Scientist: The target is the nucleotidyltransferase domain protein from Treponema.

Target sequence: MPPLAFSWYHKAMITEEIKRITEKIKEALDPERIYLFGSYARNEETEKSDYDFYVVVDEEKGNPLLLCDKAYSAIFDIQEKPCDVIVNHKSKFDIRKYRPTLEKTVANEGVLLYEKRS

Starting minibinder: QSIKEHFLNLLKEKMRIIRARLEKAGGEEALKEIMEKLNNVEKFIYEDDDDDEDNLYRKFRRKQSKTAVKHQKAMKEIKKKKQ

Predicted starting complex, target first:
């Protein structure tokens, strides 16, 4: 990955609220990755834009639907804008990101907010 | 339990918590809106005919997220009153 290309991936507006939400989801789900996507990742947000998060979890963490419940519960008391939070297993993300799917959009234009060190 | 029952129970628990906080803090108008919202969300959950579980889940979560924002706004207004 060239340093210059990596730098322009971080031009999205990362607000303090985005940072706080990222930390809450990280604490609650112990995910592999958290991406910001949608209008905030594209710098096309308006005052009425929702935040869009995609959370990649290891299969051992269990059912993504229940994990999503935990994520929404974790941010409930701190969120100041509507949030969409999507949770999926790493295996599903890794397959779908090569197809015309939401995961491809996230992989191509999303901003990596957190990645677990291995 | 069915997926719809699961979502309804989660939403009702969140609304119960919001009600308790707003009643304690004196947020009567916000409380009235939350009660109306609960009735509308219950109706939405039972009337939605979308067979795509992921799409239904996302629709439900969007409504929950908007309720959380309304709750945060109400609590901020109450904080200003204490100053």
């Amino acid at each position: 990955m060239p340093p210059l290309a990596f730098s322009w991936y971080h031009k999205a507006m990362i607000t303090e609220e985005i940072k706080r939400i990222t930390e809450k989801i990280k604490e609650a789900l112990d995910p592999e990755r958290i991406y910001l996507f949608g209008s905030y990742a594209r710098n096309e947000e308006t005052e009425k834009s929702d935040y869009d998060f995609y959370v990649v979890v290891d299969e051992e963490k269990g059912n993504p639907l229940l994990l999503c419940d935990k994520a929404y519960s974790a941010i409930f008391d701190i969120q100041e804008k509507p949030c969409d939070v999507i949770v999926n297993h790493k295996s599903k993300f890794d397959i779908r990101k090569y197809r015309p799917t939401l995961e491809k959009t996230v992989a191509n234009e999303g901003v990596l907010l957190y990645e677990k060190r291995s | 339990q069915s997926i719809k029952e699961h979502f309804l129970n989660l939403l009702k628990e969140k609304m119960r918590i919001i009600r308790a906080r707003l009643e304690k803090a004196g947020g009567e108008e916000a409380l009235k809106e939350i009660m109306e919202k609960l009735n509308n969300v219950e109706k939405f959950i039972y009337e939605d005919d979308d067979d795509d579980e992921d799409n239904l889940y996302r629709k439900f979560r969007r409504k929950q997220s908007k309720t959380a924002v309304k709750h945060q706004k109400a609590m901020k207004e109450i904080k200003k009153k204490k100053q």

Colleague: All structures and binding effects here are computed, and it would take experiments to confirm them.

Scientist: Take E53F+R58I, in the binder's third helix. E53 has no lasting contact with the target, while R58 forms a salt bridge with target D84.

Colleague: It comes out behind the starting design in the prediction, with no reliable placement on the target. Isoleucine cannot pair with a carboxylate, which may matter, but the phenylalanine could share the blame.

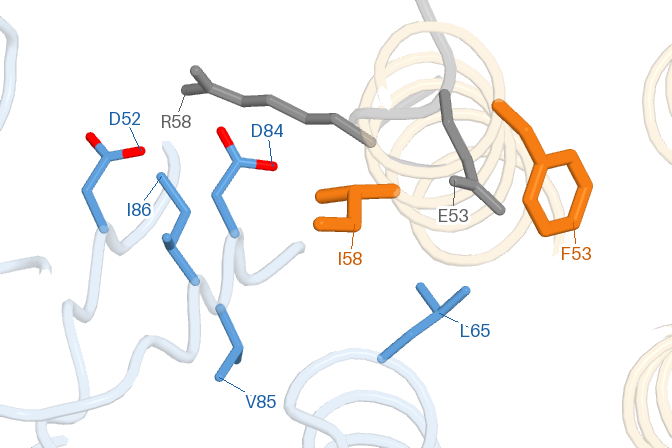
E53F+R58I near target D52, L65, D84, V85 and I86, with old side chains gray, new ones orange and target residues blue. In every panel, a dashed line is a polar contact in that particular model; the text counts only contacts that most of the models share.

Scientist: What about K76T? That lysine, late in the same helix, pairs with E80 in a target loop.

Colleague: Predicted affinity is about the same, so the starting design remains the incumbent. Threonine makes no steady contact, suggesting that this salt bridge contributes little.

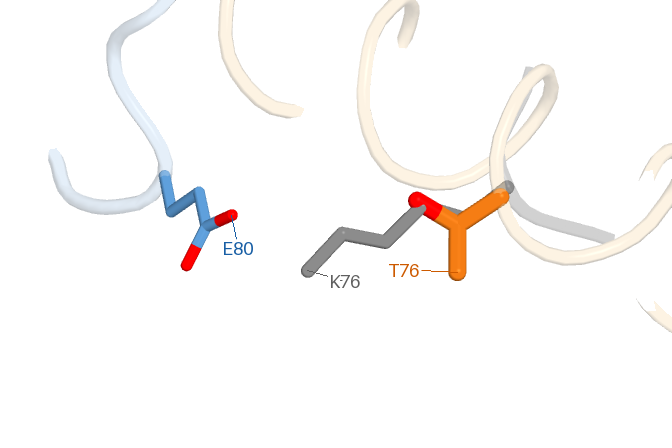
K76T beside target E80.

Scientist: And Y57N? This third-helix tyrosine rests against target L65 and C68, and hydrogen-bonds to D69 and the L65 backbone.

Colleague: Computed binding drops sharply, and the binder has no dependable pose. Asparagine can hydrogen-bond, but is probably too short and polar to cover that nonpolar patch.

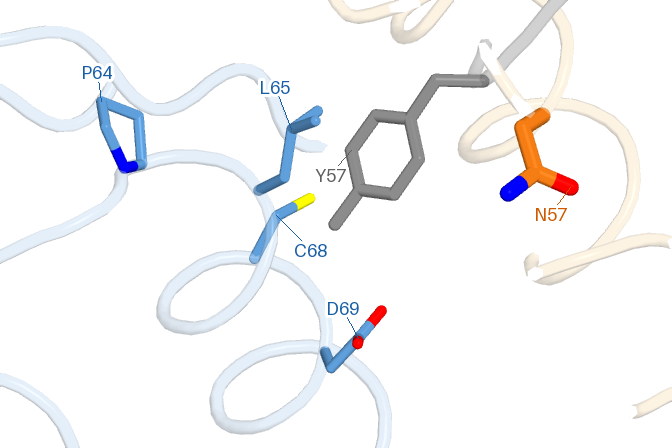
Y57N, laid onto the earlier design's pose, with target P64, L65, C68 and D69.

Scientist: How does S65R fare? The serine, midway along the third helix, hydrogen-bonds to target Q79 and the C83 backbone.

Colleague: It ranks level with the incumbent, which stays. Arginine gives up those bonds, but forms a salt bridge with target D50 and lies against P82 and C83. Elsewhere, binder F7 gains contact with target L65 while binder H6 loses its bond to target D69, among other shifts. The gains and losses seem to cancel.

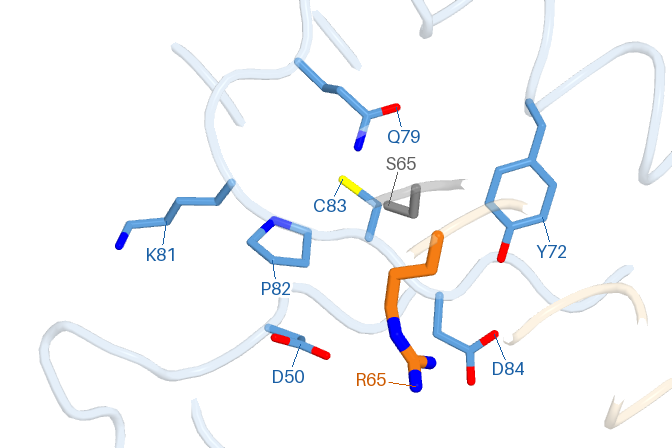
S65R among target D50, Q79, P82, C83 and their neighbors.

Scientist: Then R61H. One turn earlier, this arginine makes a salt bridge with target D69 and leans on target Y72.

Colleague: That comes out ahead in the prediction and becomes the incumbent. Histidine hydrogen-bonds to D69 and packs against both D69 and Y72. A compact ring may fit this helical surface more snugly than a long, flexible chain, while still giving the carboxylate a partner.

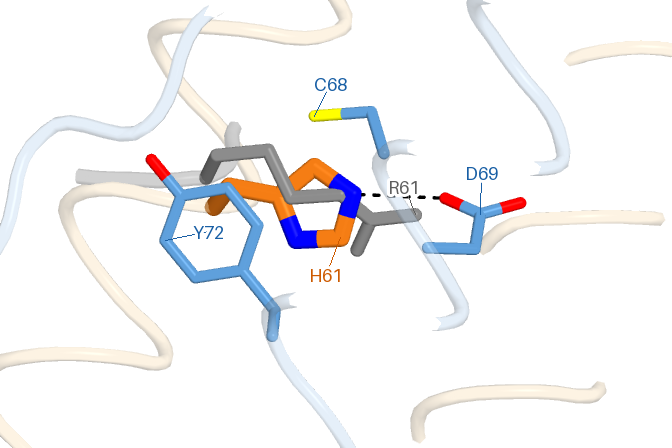
R61H with target C68, D69 and Y72.

Scientist: From there, H61S+V69T? That replaces the same histidine, along with a binder valine nestled against the target loop at E80, K81 and P82.

Colleague: It ranks far lower, without a trustworthy pose. Serine lacks the ring's reach and surface, and threonine puts a hydroxyl where a methyl group was. Either could weaken packing, and this variant cannot separate them.

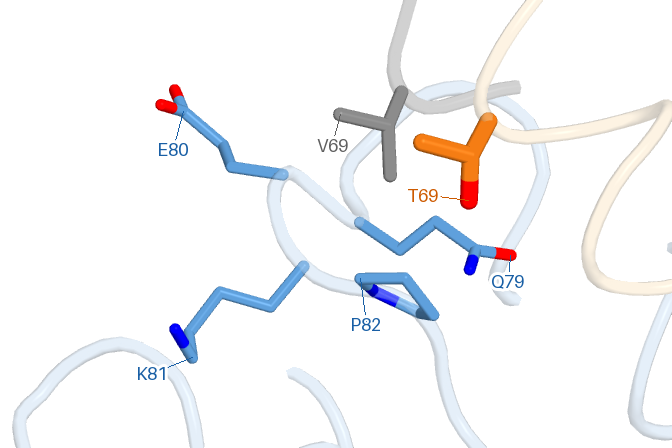
V69T beside target Q79, E80, K81 and P82.

Scientist: What does R58D do? It reverses the charge of the binder's partner for target D84.

Colleague: Predicted affinity is lower, and the binder docks differently. The aspartate now pairs with target R96, but also sits near the like-charged E103. Repulsion from D84 plausibly disfavors the earlier arrangement.

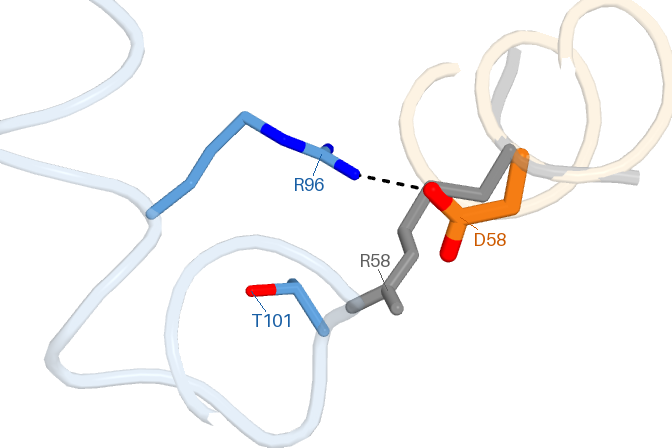
R58D, with the old binder laid onto the new pose, near target R96 and T101.

Scientist: Consider I18R+S65T. I18, in the binder's first helix, rests on target F76, and S65 still bonds to target Q79 and the C83 backbone.

Colleague: The variant falls far behind in the prediction, and its position on the target is uncertain. Arginine brings charge to a hydrophobic contact, while threonine keeps the hydroxyl but adds a branch that might crowd the loop. Either or both could be responsible.

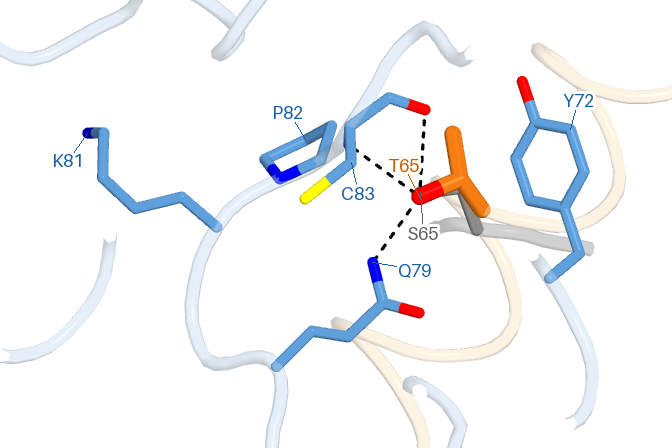
S65T with target Y72, Q79, K81, P82 and C83.

Scientist: And Y57H+Q72N? In the incumbent, binder Y57 only packs against target L65, and binder Q72 just grazes target D77, I78 and Q79.

Colleague: Computed binding goes up, making this the incumbent. H57 lies against target L65 and C68, and hydrogen-bonds to D69 and the L65 backbone. N72 bonds to the backbone of target F76 and Q79 and touches D77. The smaller ring and shorter amide both appear to line up well with their partners, though neither can be credited alone.

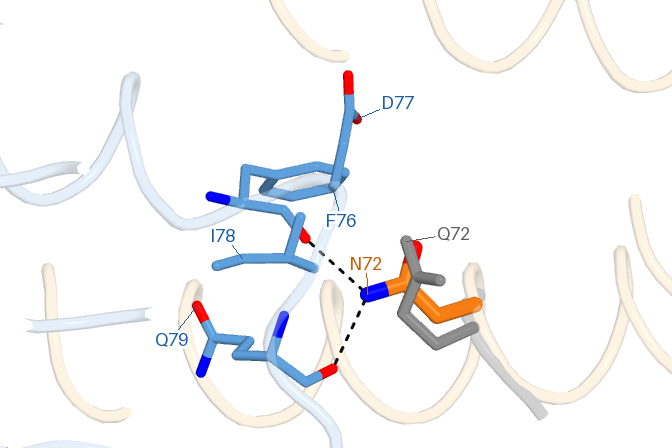
Q72N beside target F76, D77, I78 and Q79.

Scientist: How about R58N+R62W? Binder R58 now only brushes target D84, and R62, a turn along, has no consistent contact.

Colleague: This one ranks lower. Tryptophan settles against target D50 and P82, while asparagine holds on to nothing. Both mutations remove positive charge near target aspartates, so lost electrostatic attraction may outweigh the added packing.

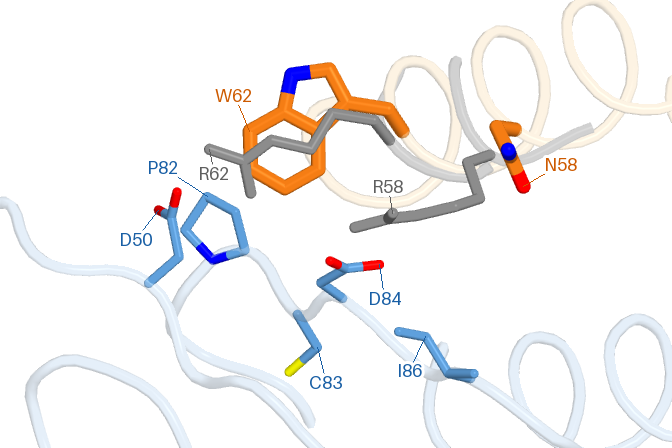
R58N+R62W near target D50, P82, C83, D84 and I86.

Scientist: What of H57K+R62K? Binder H57 has its packing and hydrogen bonds around target L65, C68 and D69, and R62 is still unengaged.

Colleague: Predicted affinity hardly moves, and the incumbent stays. K57 loses the hydrogen bonds but still lies against L65 and C68, and K62 finds no regular partner. Set beside the asparagine variant, this suggests that covering the patch matters more at position 57 than those bonds do.

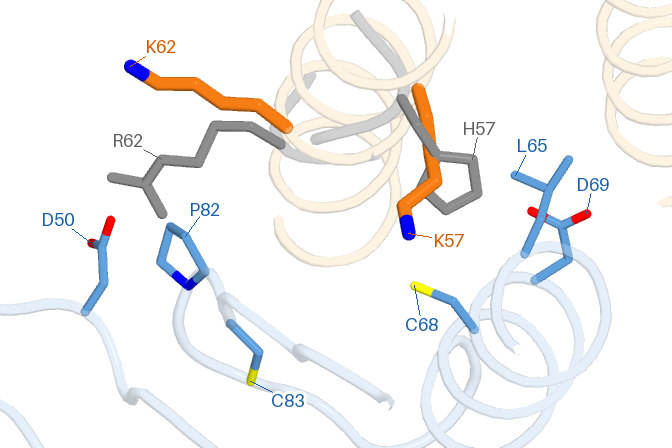
H57K+R62K with target D50, L65, C68, D69, P82 and C83.

Scientist: Take S65D+A68R. Binder S65 bonds to target Q79 and the C83 backbone, and binder A68 tucks against target F76 and Q79.

Colleague: Computed binding goes down steeply, with no convincing pose. Aspartate cannot donate a hydrogen bond as serine does, and arginine may not fit where alanine sits. Their separate effects are unknown.

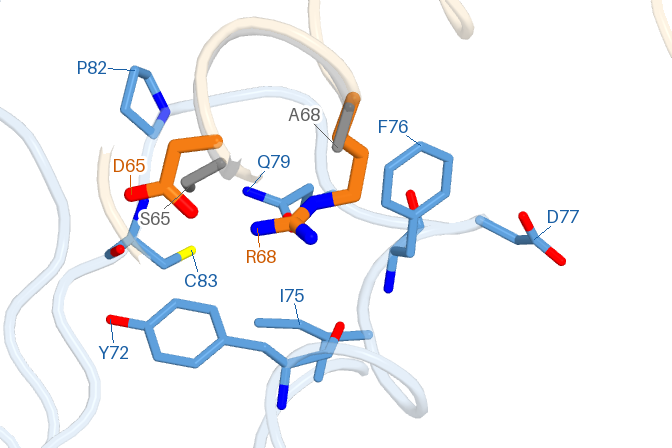
S65D+A68R, laid onto the earlier design's pose, with target Y72, F76, Q79, C83 and nearby residues.

Scientist: And S65V alone, replacing the hydroxyl that bonds to target Q79 and C83?

Colleague: It ranks much lower. Valine packs against target Y72 and P82, but the hydrogen bonds are gone. Arginine is tolerated here, so size alone is an unlikely explanation. More likely, valine offers no polar interaction in return, and its branch sits awkwardly close to the helix backbone.

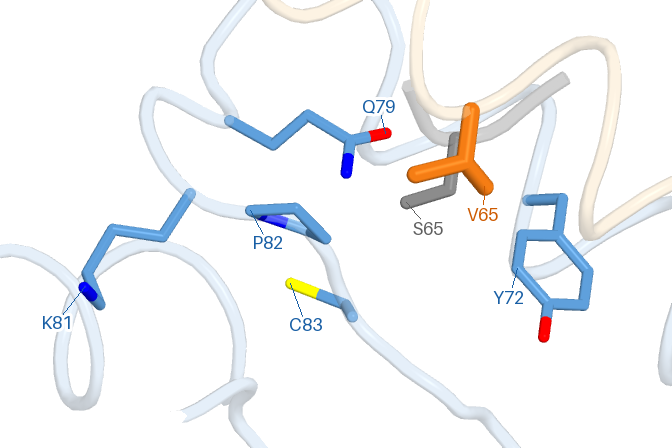
S65V among target Y72, Q79, K81, P82 and C83.

Scientist: What happens with I18W+R62I? Binder I18 sits against target F76, and R62 has no stable partner.

Colleague: Predicted affinity is far lower. W18 still touches F76 and I62 remains unengaged, but binder H71 loses its own contact with F76. The bulky indole may disturb the packing around that ring, although removing the charge at 62 could also contribute.

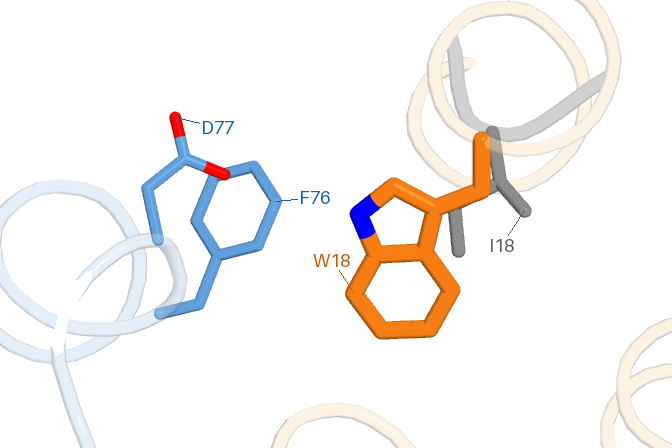
I18W beside target F76 and D77.

Scientist: Then Q64L+H71Y, both in the third helix. Binder Q64 skims target F76, and H71 packs against it.

Colleague: The pair comes out ahead in the prediction and takes over as incumbent. L64 still only skims F76, and Y71 packs there as histidine did, so the contacts don't explain the gain. Less polar surroundings for F76, or a steadier helix from leucine, are possibilities.

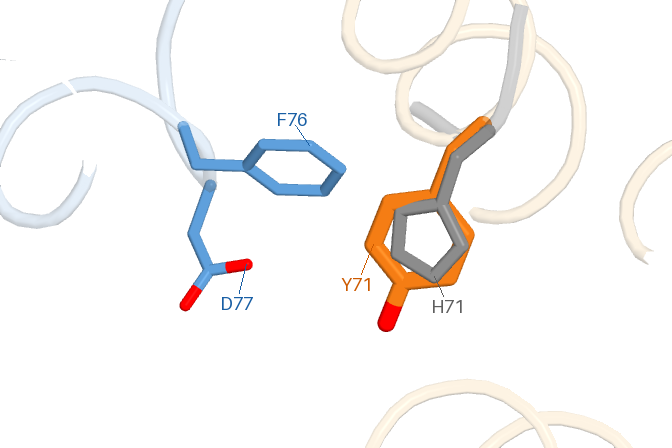
H71Y with target F76 and D77.

Scientist: And K14A+I34Q? K14, in the binder's first helix, lies against target F76, while I34, in the second, makes no sustained target contact.

Colleague: Computed binding goes down. Neither new residue engages the target, and binder S65 loses a hydrogen bond from its backbone to target Q79. Alanine probably leaves F76 less covered than lysine's long chain does, though glutamine at 34 might also unsettle the binder's fold.

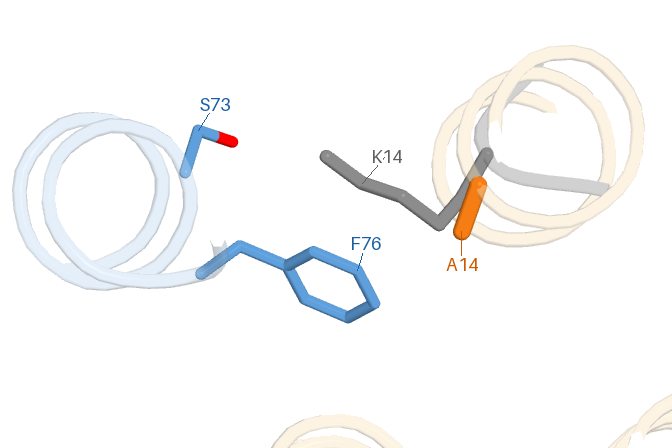
K14A near target S73 and F76.

Scientist: What about K24A+N39D? These sit in the binder's first and second helices, and neither keeps contact with the target.

Colleague: The ranking is essentially unchanged, and the incumbent holds. Neither replacement engages the target either, consistent with positions outside the interface.

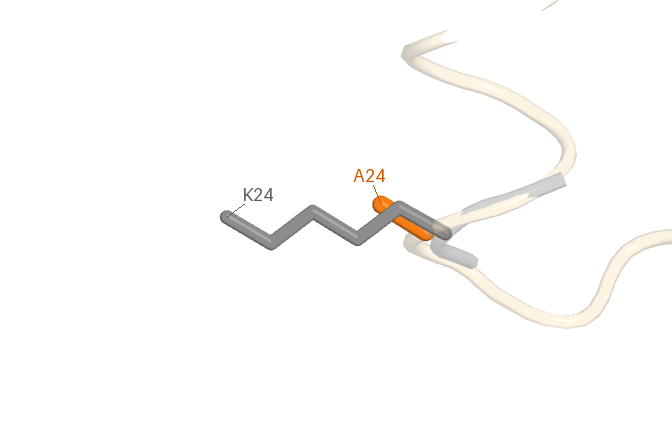
K24A, with no target residue close enough to be drawn.

Scientist: Which design is best overall?

Colleague: The one carrying Y57H+R61H+Q64L+H71Y+Q72N. It ranks far higher than the start, and its predicted interface is confident.

Final sequence: QSIKEHFLNLLKEKMRIIRARLEKAGGEEALKEIMEKLNNVEKFIYEDDDDDEDNLHRKFHRKLSKTAVKYNKAMKEIKKKKQ

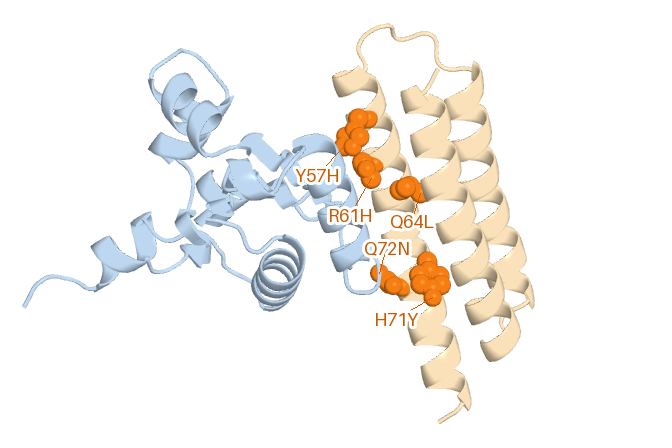
The final complex, with the target pale blue, the binder pale orange and side chains that differ from the start as orange spheres.

Scientist: So what does this target want from a binder?

Colleague: The predictions favor a third helix that spans the target's helical surface from L65 to F76 and its loop around Q79 to P82, supported by the first helix. Binder position 57 needs enough side chain to cover target L65 and C68: histidine, tyrosine or lysine serves, while asparagine does poorly. At 61, histidine is favored over arginine against target D69 and Y72.

Target F76 is surrounded by binder K14, I18, A68 and Y71, which offer it nonpolar surface. Along the loop, the favored design has serine at 65 and asparagine at 72 hydrogen-bonding to the target backbone, with valine packing at 69. Arginine is an acceptable alternative at 65. Positive charge also seems worth keeping at 58, near target D84, and at 62, which pairs with target D50 in the final model. The salt bridge from binder K76 looks dispensable.

The clearest things to avoid are asparagine at 57, aspartate at 58 and valine at 65. Paired mutations also caution, less firmly, against shrinking 14 or 61, putting bulk or charge at 18 or 68, threonine or aspartate at 65, and making 69 polar.